The target is a thioredoxin-like fold domain-containing protein from the Terrabacteria group.

Target sequence: MSKIRVEAFVSIPPCSGGVAVKRLLKEIEAEYGDKVEIVYHTGPDDPAWEQYAITNAPGMVIGDLVKIVGLAPSKESLVGALREAGLE

Starting nanobody (VHH), numbered sequentially along the chain: QVQLQESGGGLVQAGGSLRLSCAASAALVRLLSVGWYRQAPGKERAAAAAADIDGFTLAADSVKGRFTISRDNAKNTVYLQMNSLKPEDTAVYYCAAFDLAYPHTLYWGQGTQVTVSS

The two are predicted to dock like this:
């Protein structure tokens, strides 16, 4: 079973929402690190923004299933999205 | 409002190093994040690297492993250490920051020229 991939989209420099997403993902990495792979996308010239239709920071795509744009989700919502993507 | 002043640019041979400084008019603890952009001649301004208030760093793929950000809170200054410089790193480098007091405004410095000769 491969790790669940989380694509995170933050501006350079990160706004308050981007810092909140980063803080949340560090918590997730600490709890589920062997089951989750987190990839950060920065700057408007990274093609992943267009590929996933992320219109503004912050953004997250969880397991290619759940897309969150414009704010950091609650931890409960993020864990729920991870479970939909196959987390225990 | 925060004011940002870059310094440390100059002419360097390929393979060399430079350290850029971004001096802030306010205590760094009031800055949510600080980043560096660069603009090469005839090109759009592009993100290079950033650090947030927690010390988390982000970098564009083109500079990853070569550029390092650090902060000196006593001097209200953020540094960009640029190593293994290439001619394609030639650009005007701009410091940019979000201030917690004005969270919707990205503040920019004036820019400092970096020229890397082959």
């Amino acid at each position: 079973m491969s790790k669940i991939r989380v694509e995170a989209f933050v501006s350079i420099p990160p706004c308050s929402g981007g810092v909140a997403v980063k803080r949340l993902l560090k918590e997730i990495e600490a709890e589920y690190g062997d089951k989750v792979e987190i990839v950060y996308h920065t700057g408007p010239d990274d093609p992943a923004w267009e590929q996933y239709a992320i219109t503004n920071a912050p953004g997250m795509v969880i397991g290619d299933l759940v897309k969150i744009v414009g704010l950091a989700p609650s931890k409960e919502s993020l864990v729920g999205a991870l479970r939909e993507a196959g987390l225990e | 409002q925060v004011q940002l002043q870059e310094s440390g640019g100059g002419l360097v041979q390929a393979g060399g190093s430079l350290r850029l400084s971004c001096a802030a008019s306010a205590a760094l603890v009031r800055l949510l994040s600080v980043g560096w952009y660069r603009q090469a001649p005839g090109k759009e301004r592009a993100a290079a690297a950033a650090a947030d208030i927690d010390g988390f760093t982000l970098a564009a793929d083109s500079v990853k492993g070569r550029f390092t950000i650090s902060r000196d809170n006593a001097k209200n200054t953020v540094y960009l250490q640029m190593n293994s410089l290439k001619p394609e790193d030639t650009a005007v480098y701009y410091c940019a920051a979000f201030d917690l007091a004005y969270p919707h405004t990205l503040y920019w410095g004036q820019g400092t020229q970096v020229t890397v000769s082959s």

All structures and effects described here come from comparing computer predictions, and none is measured.

## Round 1: L32F+F98Y

For L32F+F98Y, the predicted outcome is a loss of affinity. In the starting binder, L32 in CDR1 rests against target C15, S16 and V19, while F98 in CDR3 covers the target loop at P13, P14 and C15. Both substitutions add bulk, but the variant cannot be placed reliably on the target, and neither can be blamed alone. The starting design remains the current lead.

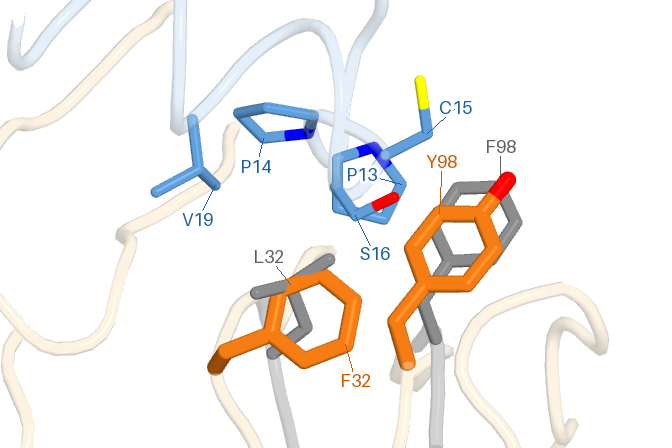
L32F+F98Y beside target P13, P14, C15, S16 and V19, with old side chains gray, new ones orange and target residues blue. The close-ups each come from a single predicted structure, whose polar contacts are dashed; the text counts only contacts that most of the models share.

## Round 2: R30D+F56W

In the calculations, R30D+F56W is predicted to strengthen binding. F56 in CDR2 lies against target K22 and Y40, and the larger tryptophan keeps both while reaching V10 on a strand. Binder L58 gives up target V10 and Y40, and binder Y37 gains target P13. Position 30 in CDR1 makes no lasting contact before or after, so the broader ring is the likelier cause, although the charge reversal may contribute. Both substitutions enter the current lead.

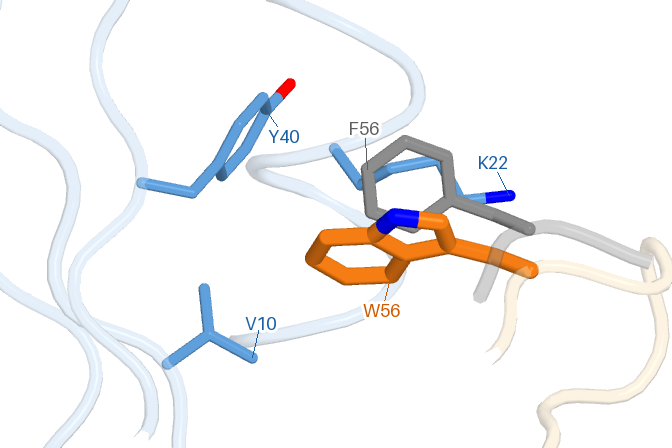
F56W with target V10, K22 and Y40.

## Round 3: I53A+F98E

The thing to know about I53A+F98E is that it greatly weakens the predicted interaction. I53 in CDR2 only grazes target R23, whereas F98 covers target P13, P14 and C15. The variant has no dependable pose. Replacing an aromatic ring with a carboxylate beside this nonpolar loop is plausibly the costlier change, and the pair is dropped.

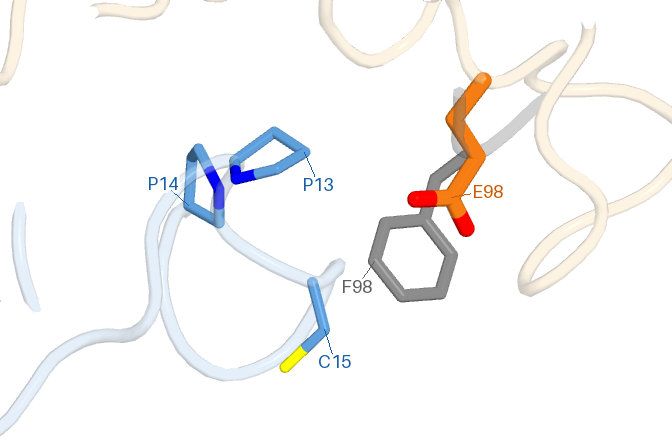
F98E with target P13, P14 and C15.

## Round 4: D52W+P103L

Introducing D52W+P103L is expected to lower binding sharply. D52 in CDR2 touches target V19 and forms a salt bridge with K22 on the same helix, while P103 in CDR3 brushes target C15 and S16. Tryptophan removes the charge and needs much more room, and leucine may loosen a loop that proline restrains. With no reliable complex, either explanation is possible. The current lead stands.

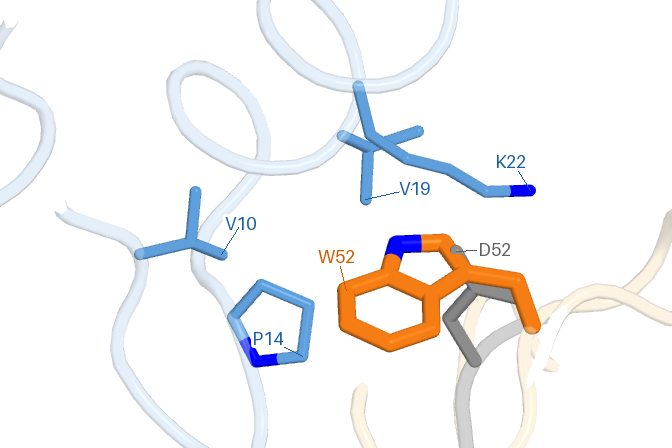
D52W with target V10, P14, V19 and K22.

## Round 5: L58V

For L58V, the predicted outcome is a gain of affinity. L58 in CDR2 contacts target I12, P14 and T42, and the shorter valine retains only I12 and T42. The contacts therefore do not explain the gain, though a compact, beta-branched residue may fit better near the binder's enlarged W56. V58 is carried forward.

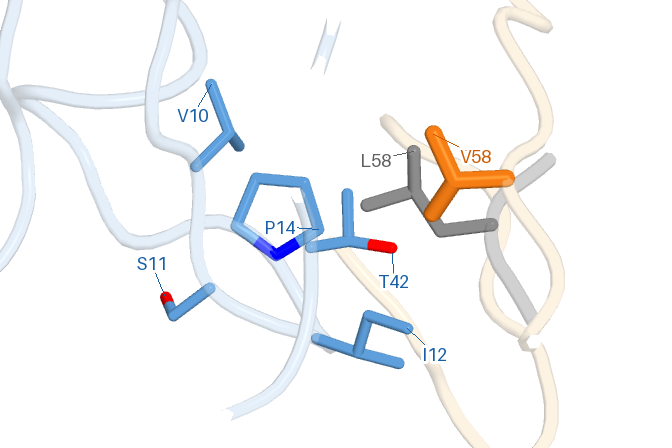
L58V with target V10, S11, I12, P14 and T42.

## Round 6: D52E+L106F

In the modelling, D52E+L106F is predicted to weaken binding severely. Glutamate keeps the charge that pairs binder D52 with target K22 but holds it one carbon farther out. Phenylalanine puts a rigid ring where L106 in CDR3 meets target P13. No trustworthy pose emerges, which suggests that preserving chemical character is not enough at one or both sites. Neither substitution is kept.

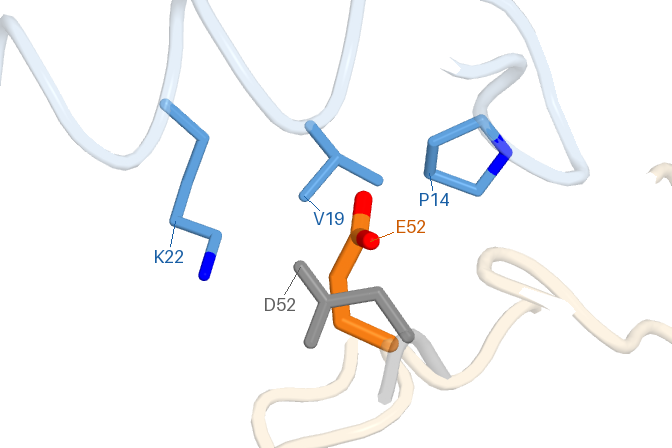
D52E, laid onto the earlier design's pose, with target P14, V19 and K22.

## Round 7: A50G+F98Y

The point about A50G+F98Y is that it strengthens the modelled interaction. Y98 covers target P13, P14 and C15 as phenylalanine did. In CDR2, A50 loses its methyl group and its packing against target P13, leaving a glycine that just brushes I12.

Elsewhere, binder A59 and D61 gain backbone hydrogen bonds to target T42 and D45 respectively, and binder D52 meets target P14. Binder Y37 stops packing against target I12, and binder D52 and D54 lose their salt bridges to target K22. The smaller residue at 50 may let the surfaces settle differently, though its effect is not isolated. The pair joins the current lead, and its tolerance of Y98 casts suspicion on L32F in round 1.

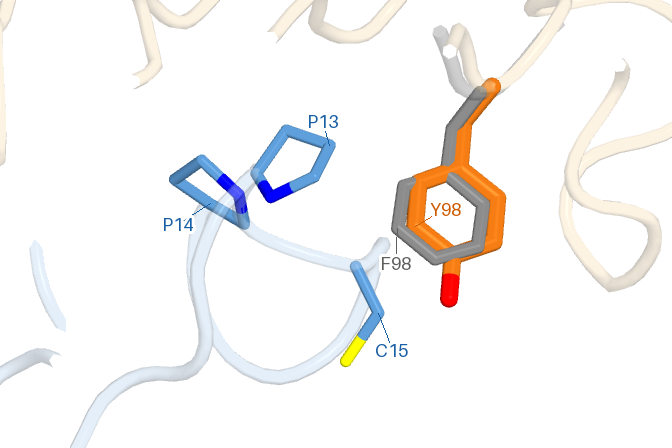
F98Y with target P13, P14 and C15.

## Round 8: A96L+H104E

Introducing A96L+H104E, both in CDR3, is expected to raise binding. A96 scarcely reaches target P13, whereas leucine packs against its ring. H104 skims target S16, and the glutamate has no persistent partner. Binder P103 now rests on target S16, while binder S33 loses target P13 and binder A59 loses its hydrogen bond to target T42. Better nonpolar coverage of P13 is a reasonable explanation, though E104 may share the credit. Both are retained.

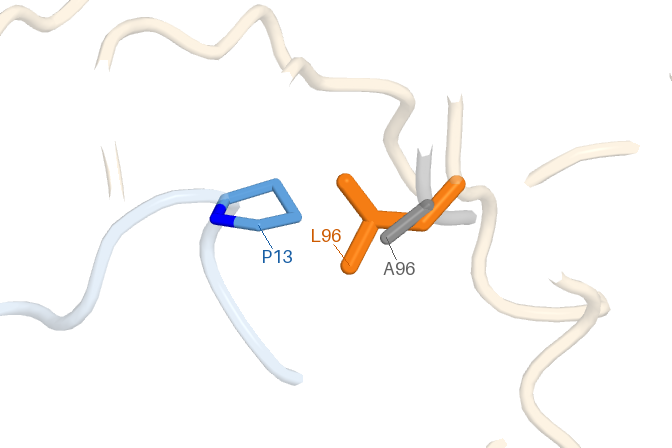
A96L with target P13.

## Round 9: S33A+G50L

For S33A+G50L, the predicted outcome is a large loss of affinity. S33 in CDR1 touches target P14 and hydrogen-bonds to its backbone, and alanine lacks the hydroxyl for such a bond. G50 lies close to target I12 and P13, where leucine may crowd the loop. The variant's placement is too uncertain to distinguish these effects, and the current lead is unchanged.

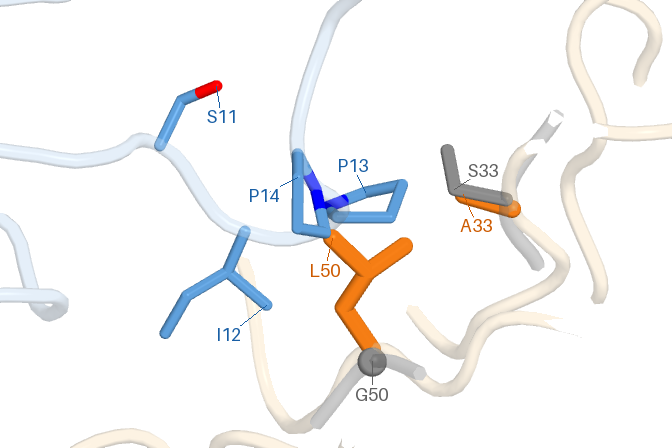
S33A+G50L, laid onto the earlier design's pose, with target S11, I12, P13 and P14.

## Round 10: D52V+D54W

By computation, D52V+D54W is predicted to weaken binding greatly. In the current lead, D52 sits against target P14 and D54 forms a salt bridge with target R23. The variant finds no convincing pose, perhaps because two hydrophobic residues in CDR2 are a poor match for the positively charged helix nearby. Both aspartates stay.

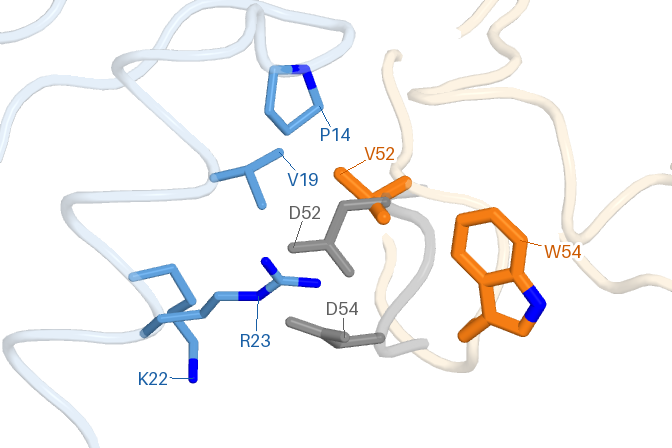
D52V+D54W, laid onto the earlier design's pose, with target P14, V19, K22 and R23.

## Round 11: G50V+Y98I

The thing to know about G50V+Y98I is that it makes the predicted interaction far weaker. Valine adds a branched side chain where G50 approaches target I12 and P13. Isoleucine stays hydrophobic but lacks the flat face that Y98 presents to target P13, P14 and C15, and prolines pack well against aromatic rings. Without a reliable pose, crowding and lost ring packing are both only inferences. The pair is set aside.

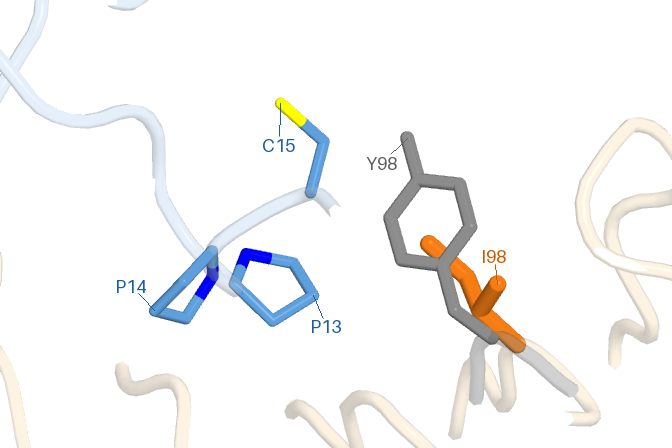
Y98I, laid onto the earlier design's pose, with target P13, P14 and C15.

## Round 12: G35Q+L96A

Introducing G35Q+L96A is expected to lower binding steeply. Both positions face target P13, which G35 in CDR1 touches lightly and L96 more fully. The variant cannot be positioned with confidence. Alanine at 96 was compatible with binding in earlier predictions, so the long, polar glutamine is the stronger suspect. The current lead keeps G35 and L96.

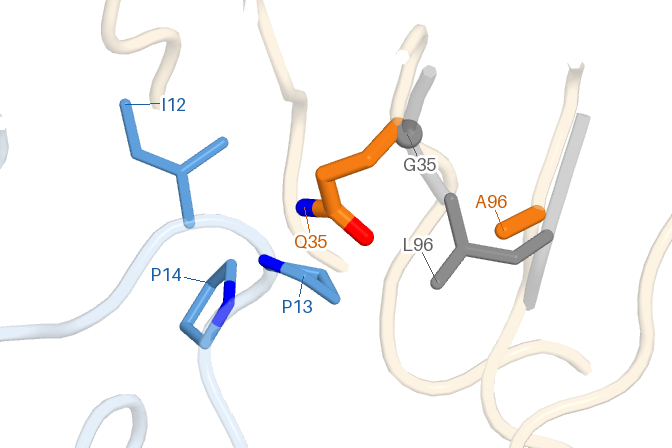
G35Q+L96A with target I12, P13 and P14.

## Round 13: L32S+D52W

For L32S+D52W, the predicted outcome is a severe loss of affinity. Serine removes most of the nonpolar surface that L32 lays against target S16 and V19, and tryptophan puts a large ring where D52 meets target P14. No credible complex results, possibly because one substitution leaves a gap and the other overfills its site. Neither is adopted.

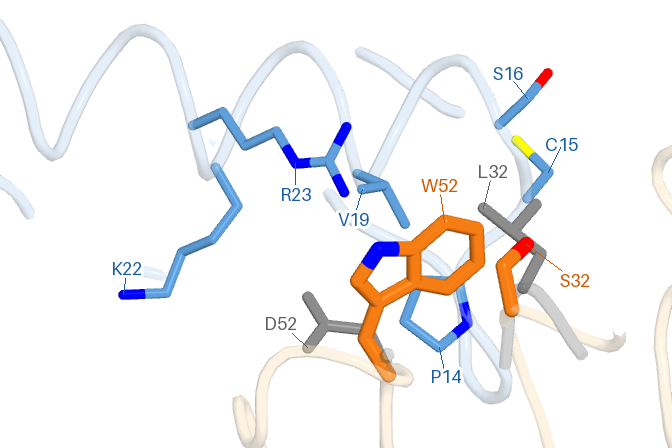
L32S+D52W with target P14, C15, S16, V19, K22 and R23.

## Round 14: L32W

In the calculations, L32W is predicted to weaken binding. Tryptophan still contacts target S16 and V19, but farther away binder W56 loses target T42. Binder D61 also draws back from target D45, ending both their packing and a close approach of like charges. The bulky ring may shift the whole binder, a reading consistent with the result for L32F in round 1. L32 is kept.

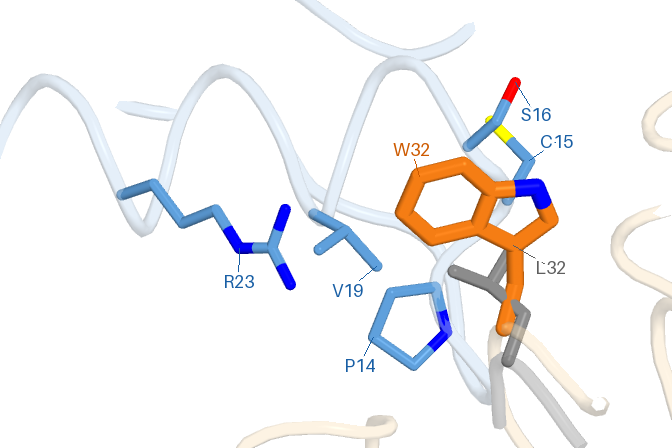
L32W with target P14, C15, S16, V19 and R23.

## Round 15: G35Q+D54N

The point about G35Q+D54N is that it greatly weakens the modelled interaction. Asparagine preserves the shape of D54 but not the charge that pairs with target R23, and glutamine again adds bulk beside target P13. The pose is unresolved, so crowding, the missing salt bridge or both may be responsible. The current lead stands.

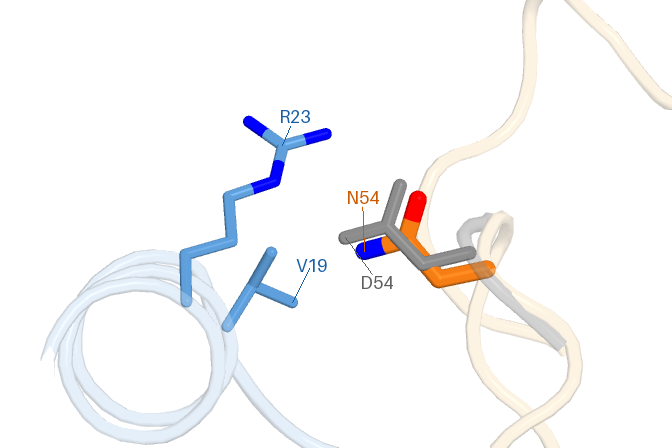
D54N, laid onto the earlier design's pose, with target V19 and R23.

## Round 16: S33I+D52W

Introducing S33I+D52W is expected to lower binding drastically. Binder S33 and D52 both lie against target P14, and the serine also hydrogen-bonds to its backbone. Isoleucine has no hydroxyl, and both replacements are larger. The lack of a dependable pose suggests that the loop no longer fits, and the pair is dropped.

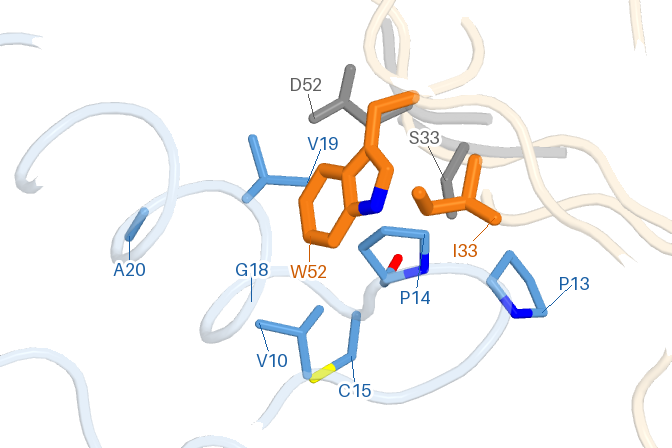
S33I+D52W, laid onto the earlier design's pose, with target residues including P13, P14, C15 and V19.

## The final design

The best design is the lead from round 8, which carries R30D+A50G+F56W+L58V+A96L+F98Y+H104E. It is predicted to bind far better than the starting nanobody, and its interface is modelled with confidence.

Final sequence: QVQLQESGGGLVQAGGSLRLSCAASAALVDLLSVGWYRQAPGKERAAAAGADIDGWTVAADSVKGRFTISRDNAKNTVYLQMNSLKPEDTAVYYCLAYDLAYPETLYWGQGTQVTVSS

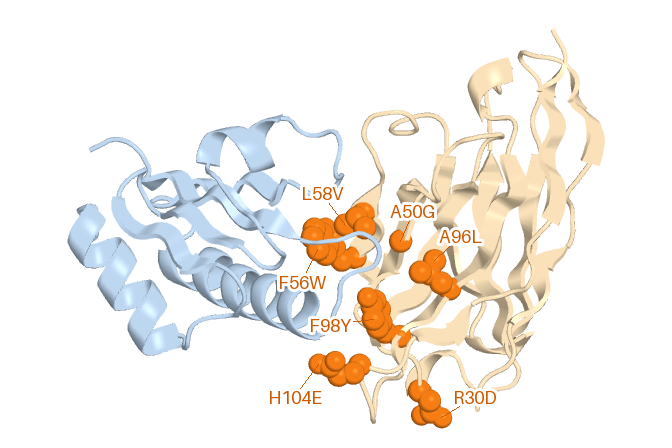
The whole final complex, with the target pale blue, the binder pale orange and side chains that differ from the start as orange spheres.

## What the target wants

The predictions favor a binder that closely surrounds the target loop from I12 to C15. An aromatic residue at binder position 98 covers its prolines, L96 adds nonpolar contact with P13, and A47 and V58 meet I12. Binder S33 and Y37 hydrogen-bond to the loop's backbone.

Around this core, the favored design has a broad tryptophan at 56 spanning target V10, P14, K22, Y40 and T42. It keeps a short aspartate at 52 against target P14 and an acid at 54 paired with target R23, while framework D61 and S62 make backbone hydrogen bonds to target D45.

Only two preferences rest on single substitutions: valine over leucine at 58, and leucine over tryptophan at 32, which faces the target helix. The rest are inferred from pairs. With that caution, the predictions favor keeping glycine at 35 and 50, and avoiding the loss of the hydroxyl at 33, the ring at 98 or either aspartate at 52 and 54.